Biochemist: The target is D,D-heptose 1,7-bisphosphate phosphatase from Halobacillus.

Target sequence: MRAVFIDRDGTLGGSDQIEYPGEFTLYKGVEEHIRKLKDSGFLLFSFTNQPGISEGRCSKEQFRKELLGFGMDDVYLCPHKPSDQCECRKPATGMIEEACYDYHLKLNECIVIGDRLKDMEAGKRAGCKRILVRTGGGEEALRELERNQEVVFIHYVAIDINDAIQWLLRSL

Starting minibinder: QESPARQEVRELVEELVRRQLKLSDDSHLAVKITYENEDEPSLDNVVGITAQVGVPEPGKRGESMDERRIDVAALLAQ

Predicted structure:
Amino acid sequence: MRAVFIDRDGTLGGSDQIEYPGEFTLYKGVEEHIRKLKDSGFLLFSFTNQPGISEGRCSKEQFRKELLGFGMDDVYLCPHKPSDQCECRKPATGMIEEACYDYHLKLNECIVIGDRLKDMEAGKRAGCKRILVRTGGGEEALRELERNQEVVFIHYVAIDINDAIQWLLRSL
Amino acid sequence: QESPARQEVRELVEELVRRQLKLSDDSHLAVKITYENEDEPSLDNVVGITAQVGVPEPGKRGESMDERRIDVAALLAQ
Repeated sequence: MRAVFIDRDGTLGGSDQIEYPGEFTLYKGVEEHIRKLKDSGFLLFSFTNQPGISEGRCSKEQFRKELLGFGMDDVYLCPHKPSDQCECRKPATGMIEEACYDYHLKLNECIVIGDRLKDMEAGKRAGCKRILVRTGGGEEALRELERNQEVVFIHYVAIDINDAIQWLLRSL
Repeated sequence: QESPARQEVRELVEELVRRQLKLSDDSHLAVKITYENEDEPSLDNVVGITAQVGVPEPGKRGESMDERRIDVAALLAQ
């Protein structure tokens, strides 16, 4: 089976900062593009770092309800703070690995879409294709990539999530 | 954080690669530079260059990415 892992903040909507359920608004056209991608035979998973959960600011269930409501097939959340040294917080691969186990994924046929280098690094480590969107933190991510650091190859740089989905659909 | 010496070499290599590949200033370009001695980065010590280059699709707003190995000797001779 194959899936698309889609970040929430700055990718589906909102900004490059965390906005909790009730304050988060999808970018224009996202619901339609999600439907098209699902109709093409991909499973769609959220994979998002949400440290506000461990801080008591919002619950896993609130995020899950929101993201399923946008049309995701399943939701993977890391509730931990950066200092918690967990295995799930991106750029670690724990959320992708859990989905791979749950759904028997072929990770080399899966795609990561996000607005930050940590999304791209998680995708690289897991063996997924990688799409960076310019929304949210995406422009800063591109500038960081230009520095002489370990370069993460990005398969497509999309202006937004809708462009990313269109690219995927025409690359089948 | 990138050192001043690495930054100086990177910026010069970027300028030369843009000229050689005829890239506009707006095209995405990221270079990975390999030095013979990583502790002493200088133009004289460059032994490898790999470039990640944005390639616009006709009529599309995003960029497919292409990876190119740059001939160091040819680049520095121009």

Structural biologist: All the structures and outcomes here are computed predictions, with no experimental check.

Biochemist: What does K60Y do in a loop of the binder?

Structural biologist: The starting design has no reliable placement on the target, so K60 has no assignable partners. The variant ranks lower. Its placement is also uncertain, leaving no contacts to explain the loss. The start remains the parent sequence.

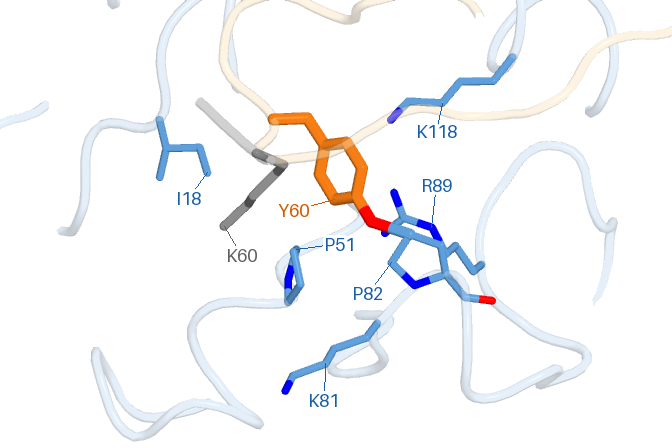
K60Y, with the old binder laid onto the new pose, showing the old side chain in gray, the new in orange and target residues including K81, P82 and R89 in blue. Each close-up shows one of several predicted models, with close polar atoms joined by dashes; the text counts only contacts that most of the models share.

Biochemist: What about Q7R in the binder's first helix, with V31L in its first strand?

Structural biologist: Neither old residue has dependable contacts. The predicted effect is positive, and this becomes the parent sequence. The binder now has a defined position, with L31 grazing target N148, Q149 and V151, while R7 finds no lasting partner. The larger leucine may help seat the strand, but the edits cannot be judged separately.

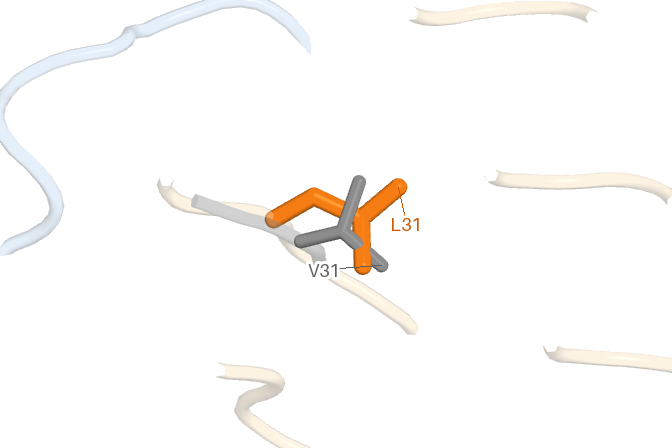
V31L, with no target residue near enough to draw.

Biochemist: And the loop edits E57A and G62S?

Structural biologist: Binder E57 hydrogen-bonds to target W167 and forms a salt bridge with target R170, while the G62 backbone hydrogen-bonds to target Y156 and D163. The predicted loss is large, and the binder's position becomes uncertain. Alanine removes the carboxylate, and serine may resist a backbone shape that glycine allows. Either could be responsible.

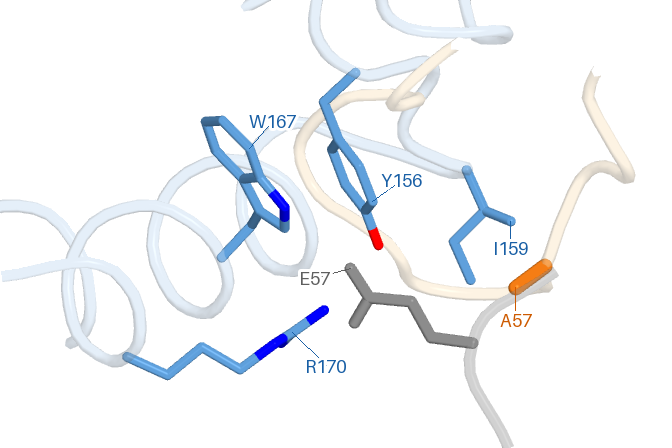
E57A, laid onto the parent's pose, with target Y156, I159, W167 and R170.

Biochemist: How does E57I fare alone?

Structural biologist: It replaces the same link to target W167 and R170, leaving binder G62 intact. The variant ranks far lower and has no settled placement. Isoleucine offers neither charge nor side-chain hydrogen bonding, which suggests that this parent sequence relies on those polar contacts.

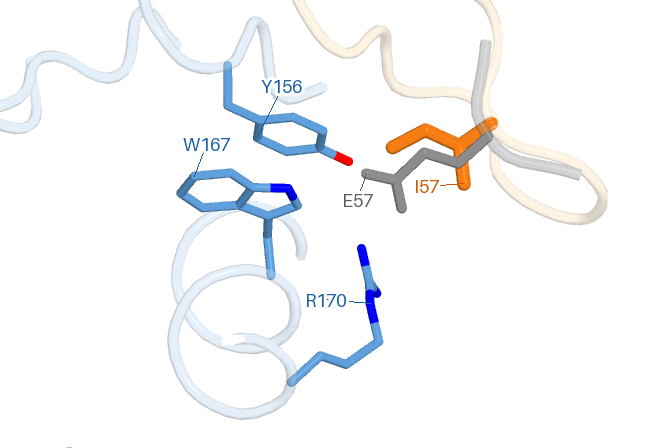
E57I with target Y156, W167 and R170.

Biochemist: What happens with A30L and G62N?

Structural biologist: A30, in the binder's first strand, rests against target L145, E146 and V151, and G62 makes its backbone bonds to target Y156 and D163. The pair is far inferior by the score, with no trustworthy interface. Leucine may crowd a snug site, or asparagine may distort the loop.

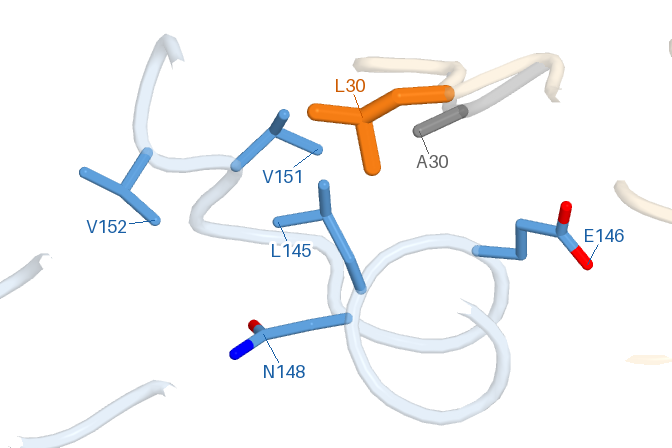
A30L, laid onto the parent's pose, near target L145, E146 and V151.

Biochemist: Suppose the binder's loop takes K60L and M65Y?

Structural biologist: K60 lies against target R170, another positive charge. M65 contacts target F153, I154, H155 and V157, and pairs backbone to backbone with H155. The ranking is essentially unchanged, so the parent sequence stays.

L60 meets target Q166, W167 and R170, but Y65 keeps only target V157. The backbone of binder P58 gains a hydrogen bond to target R170, and binder E57 trades its hydrogen bond for packing against target Y156 and W167. Relief of charge repulsion may offset the contacts lost at position 65.

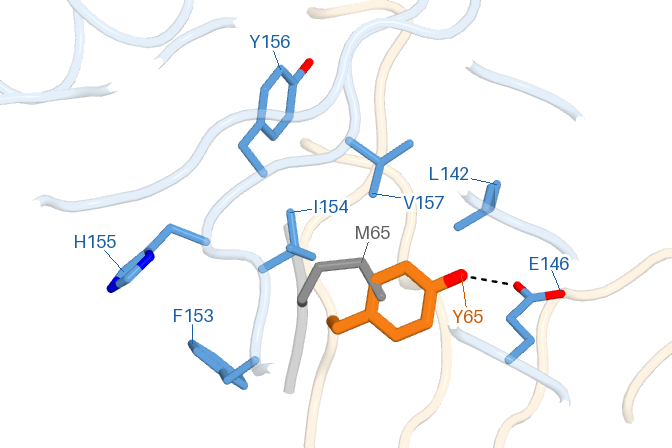
M65Y with target residues including F153, I154, H155 and V157.

Biochemist: What of L29H with Q52D?

Structural biologist: Binder L29 only brushes target E146. Q52, in the binder's second strand, lies against target V151 and F153 and hydrogen-bonds to the backbone of target V152 and I154. The predicted effect is strongly negative, and no clear binding position remains. Aspartate is shorter and lacks glutamine's hydrogen-bond donor, a plausible cause, though the histidine may contribute.

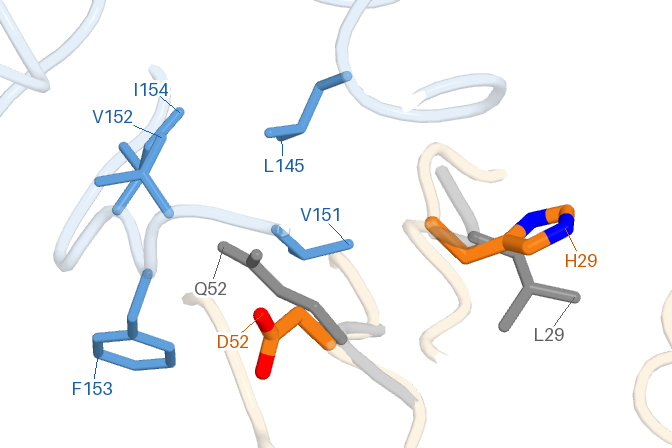
Q52D and L29H, laid onto the parent's pose, with target L145 and V151 through I154.

Biochemist: And Q52N with D66M?

Structural biologist: Q52 holds that same stretch of target backbone, while D66, in the binder's third strand, skims target F153. This variant ranks lower and cannot be placed reliably. Asparagine keeps the amide but is a carbon shorter, so reach may matter, although D66M clouds the comparison.

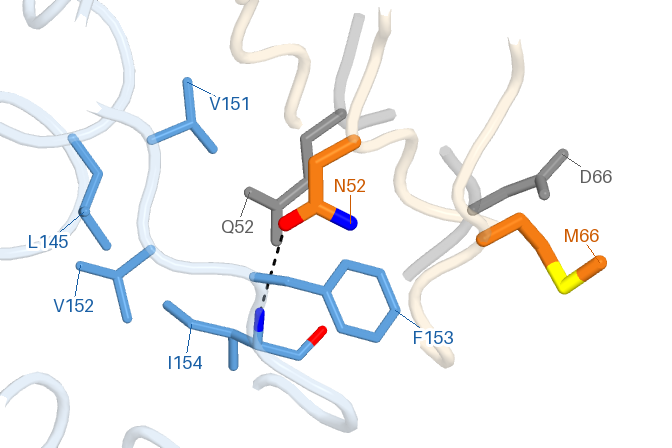
Q52N and D66M with target L145 and V151 through I154.

Biochemist: What does Q52I do by itself?

Structural biologist: Here only the glutamine changes, with its packing and its bonds to target V152 and I154. The result is a predicted loss, again without a dependable pose. Isoleucine is branched and nonpolar, and all the replacements here fit a need for a long side chain ending in an amide.

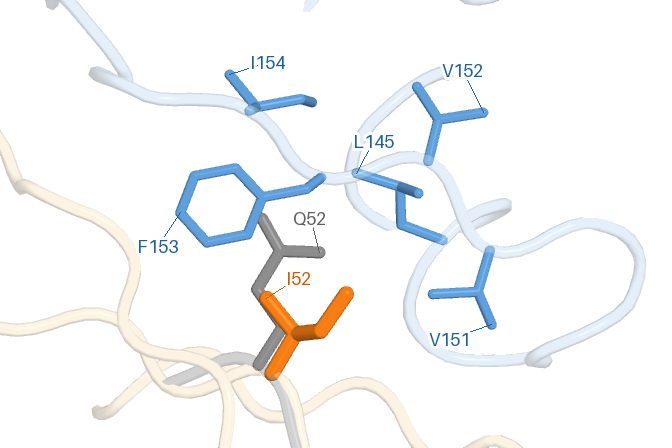
Q52I with target V151, V152, F153 and I154.

Biochemist: How about E67F in the binder's third strand?

Structural biologist: E67 leans on target F153. The variant is far inferior by the score, and its placement is unresolved. An aromatic neighbor might seem to invite another ring, so the contacts do not readily explain this.

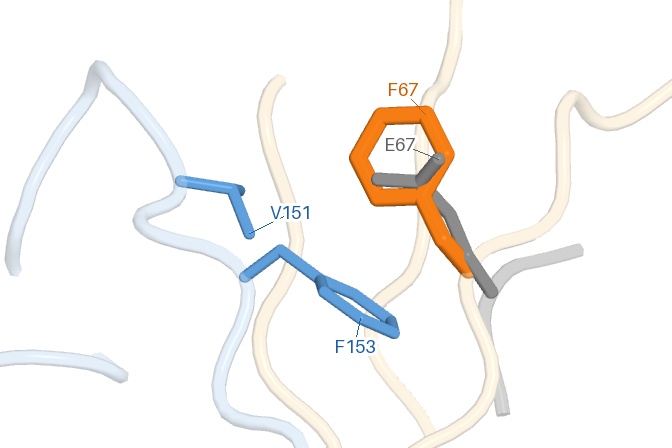
E67F with target V151 and F153.

Biochemist: Back in the loop, what about S64W?

Structural biologist: Binder S64 makes light contact with target H155, Y156 and W167. There is a large predicted loss, and the interface is no longer well defined. Tryptophan's rigid bulk may not fit beside those target rings.

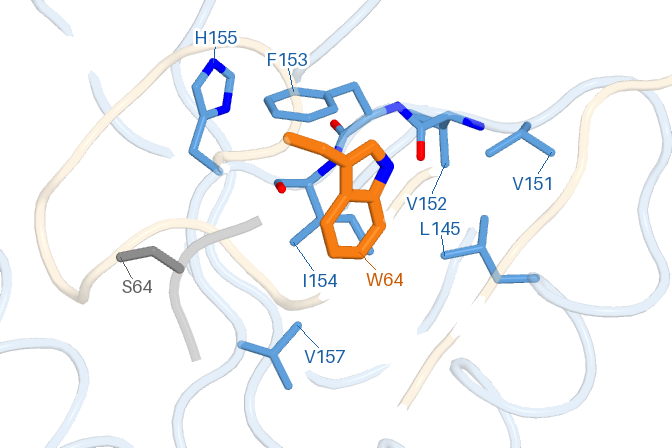
S64W, laid onto the parent's pose, with target residues including F153, H155 and V157.

Biochemist: And next door, E63F?

Structural biologist: Binder E63 forms a salt bridge with target R134 and a backbone-to-backbone hydrogen bond with target V157. The variant ranks far higher and becomes the parent sequence. F63 keeps the backbone bond and adds packing against that valine. Covering a nonpolar surface, and perhaps shielding the bond from water, seems worth more than the salt bridge.

Meanwhile, binder A30 loses touch with target V151, and binder E57 loses its bonds to target W167 and R170, so those links appear dispensable in this setting.

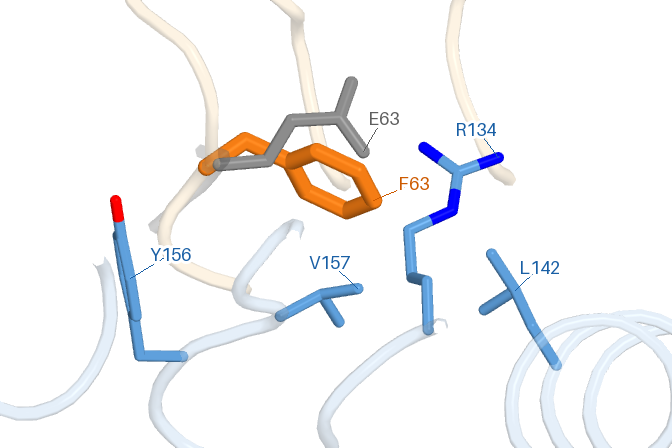
E63F with target R134, L142, Y156 and V157.

Biochemist: What does R6F do in the binder's first helix?

Structural biologist: R6 hydrogen-bonds to target Q149. The predicted effect is about neutral, and the edit is not carried forward. F6 only grazes that glutamine, but binder E2 picks up a hydrogen bond to it, which may compensate.

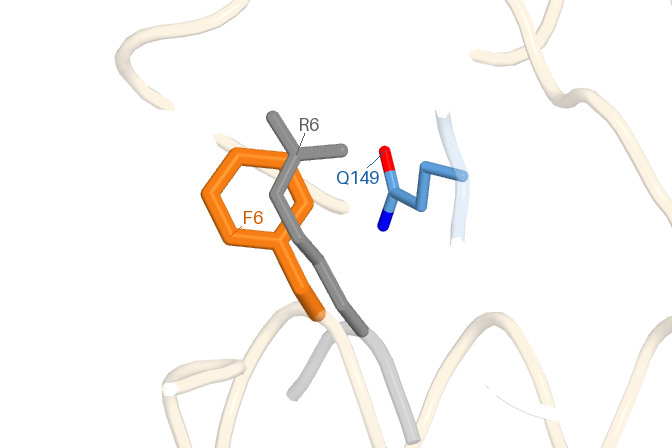
R6F with target Q149.

Biochemist: How do L29I and S64E fare together?

Structural biologist: Both old residues make only glancing contacts, L29 with target E146 and S64 with target H155, Y156 and W167. The pair is superior by the score, and both edits enter the parent sequence. I29 remains peripheral, whereas E64 settles against target Y156 and W167 and hydrogen-bonds to the latter. Target Q149 also gains hydrogen bonds with binder E2 and the R6 backbone, plus contact with binder R10.

Flexible glutamate may reach a polar partner where tryptophan is too bulky, but its contribution is not isolated from L29I.

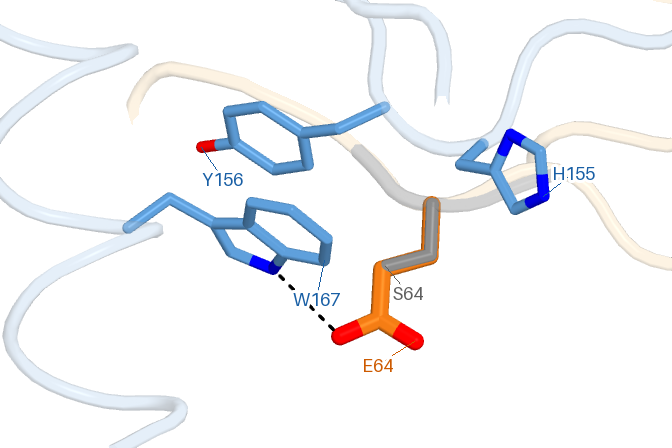
S64E with target H155, Y156 and W167.

Biochemist: What about A30I and K32Y in the binder's first strand?

Structural biologist: A30 sits against target L145, and K32 against target Q149. The predicted effect is negative. Both keep those partners, with I30 adding target E146 and Y32 adding target V151, yet binder E2, R6 and R10 lose their recently gained contacts with target Q149. A bulkier strand may displace the neighboring helix.

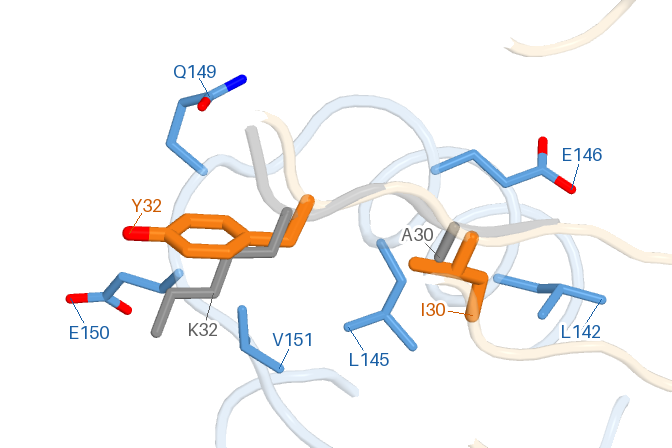
A30I and K32Y with target residues including L145, E146, Q149 and V151.

Biochemist: And I29H with M65W?

Structural biologist: Binder I29 brushes target E146, while M65 nestles against target F153, I154 and V157 and pairs with the backbone of target H155. The variant ranks far lower, with no reliable placement. Tryptophan may overfill the methionine's site, but histidine at 29 also appears in an earlier large loss, so neither edit can be singled out.

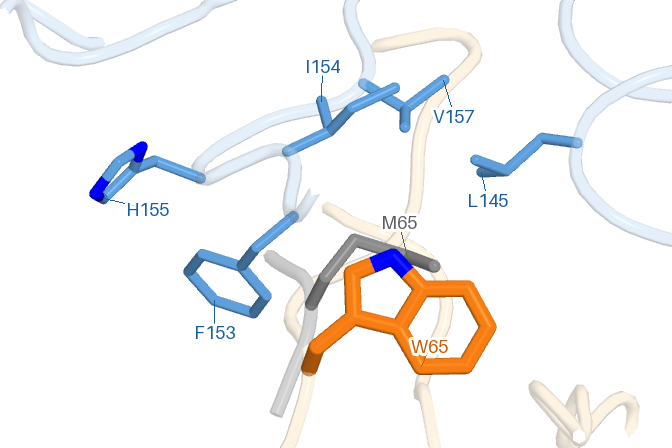
M65W, laid onto the parent's pose, with target F153, I154, H155 and V157.

Biochemist: Which design ranks highest overall?

Structural biologist: The one carrying Q7R, L29I, V31L, E63F and S64E. It ranks far above the start, and its interface is confidently predicted.

Final sequence: QESPARREVRELVEELVRRQLKLSDDSHIALKITYENEDEPSLDNVVGITAQVGVPEPGKRGFEMDERRIDVAALLAQ

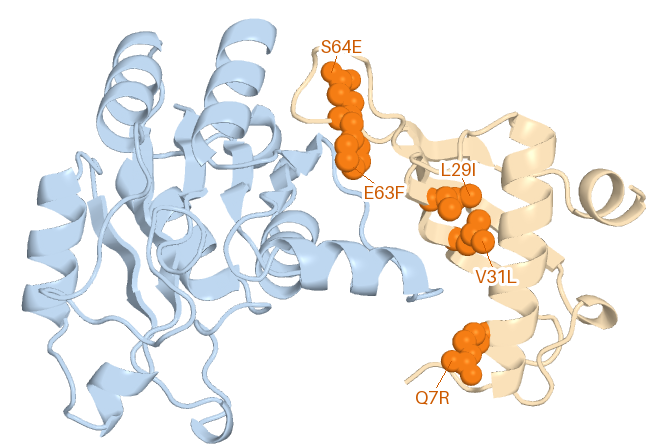
The final complex, with the target pale blue, the binder pale orange and side chains that differ from the start as orange spheres.

Biochemist: So what does this target want from a binder?

Structural biologist: The predictions favor a loop that hydrogen-bonds through its backbone, with binder G62 meeting target Y156 and D163, F63 meeting target V157, and M65 meeting target H155. The preferred loop has glycine at 62, a hydrophobic ring at 63, a flexible hydrogen-bond acceptor at 64 and methionine at 65, though tyrosine there is tolerated alongside K60L. Single edits give the clearest support to binder F63, to Q52 for reaching the target backbone, and to E67 over phenylalanine beside target F153.

They also favor a small binder residue at 30 against target L145, with binder E2, R6, R10, K32, I33 and Y35 gathered around target Q149. They disfavor isoleucine at binder 52 or 57 and tryptophan at 64, at least in the parent sequences tried. Paired edits suggest, less firmly, avoiding histidine at 29, extra bulk at 30 and 32, a shorter side chain at 52, replacement of G62, and tryptophan at 65.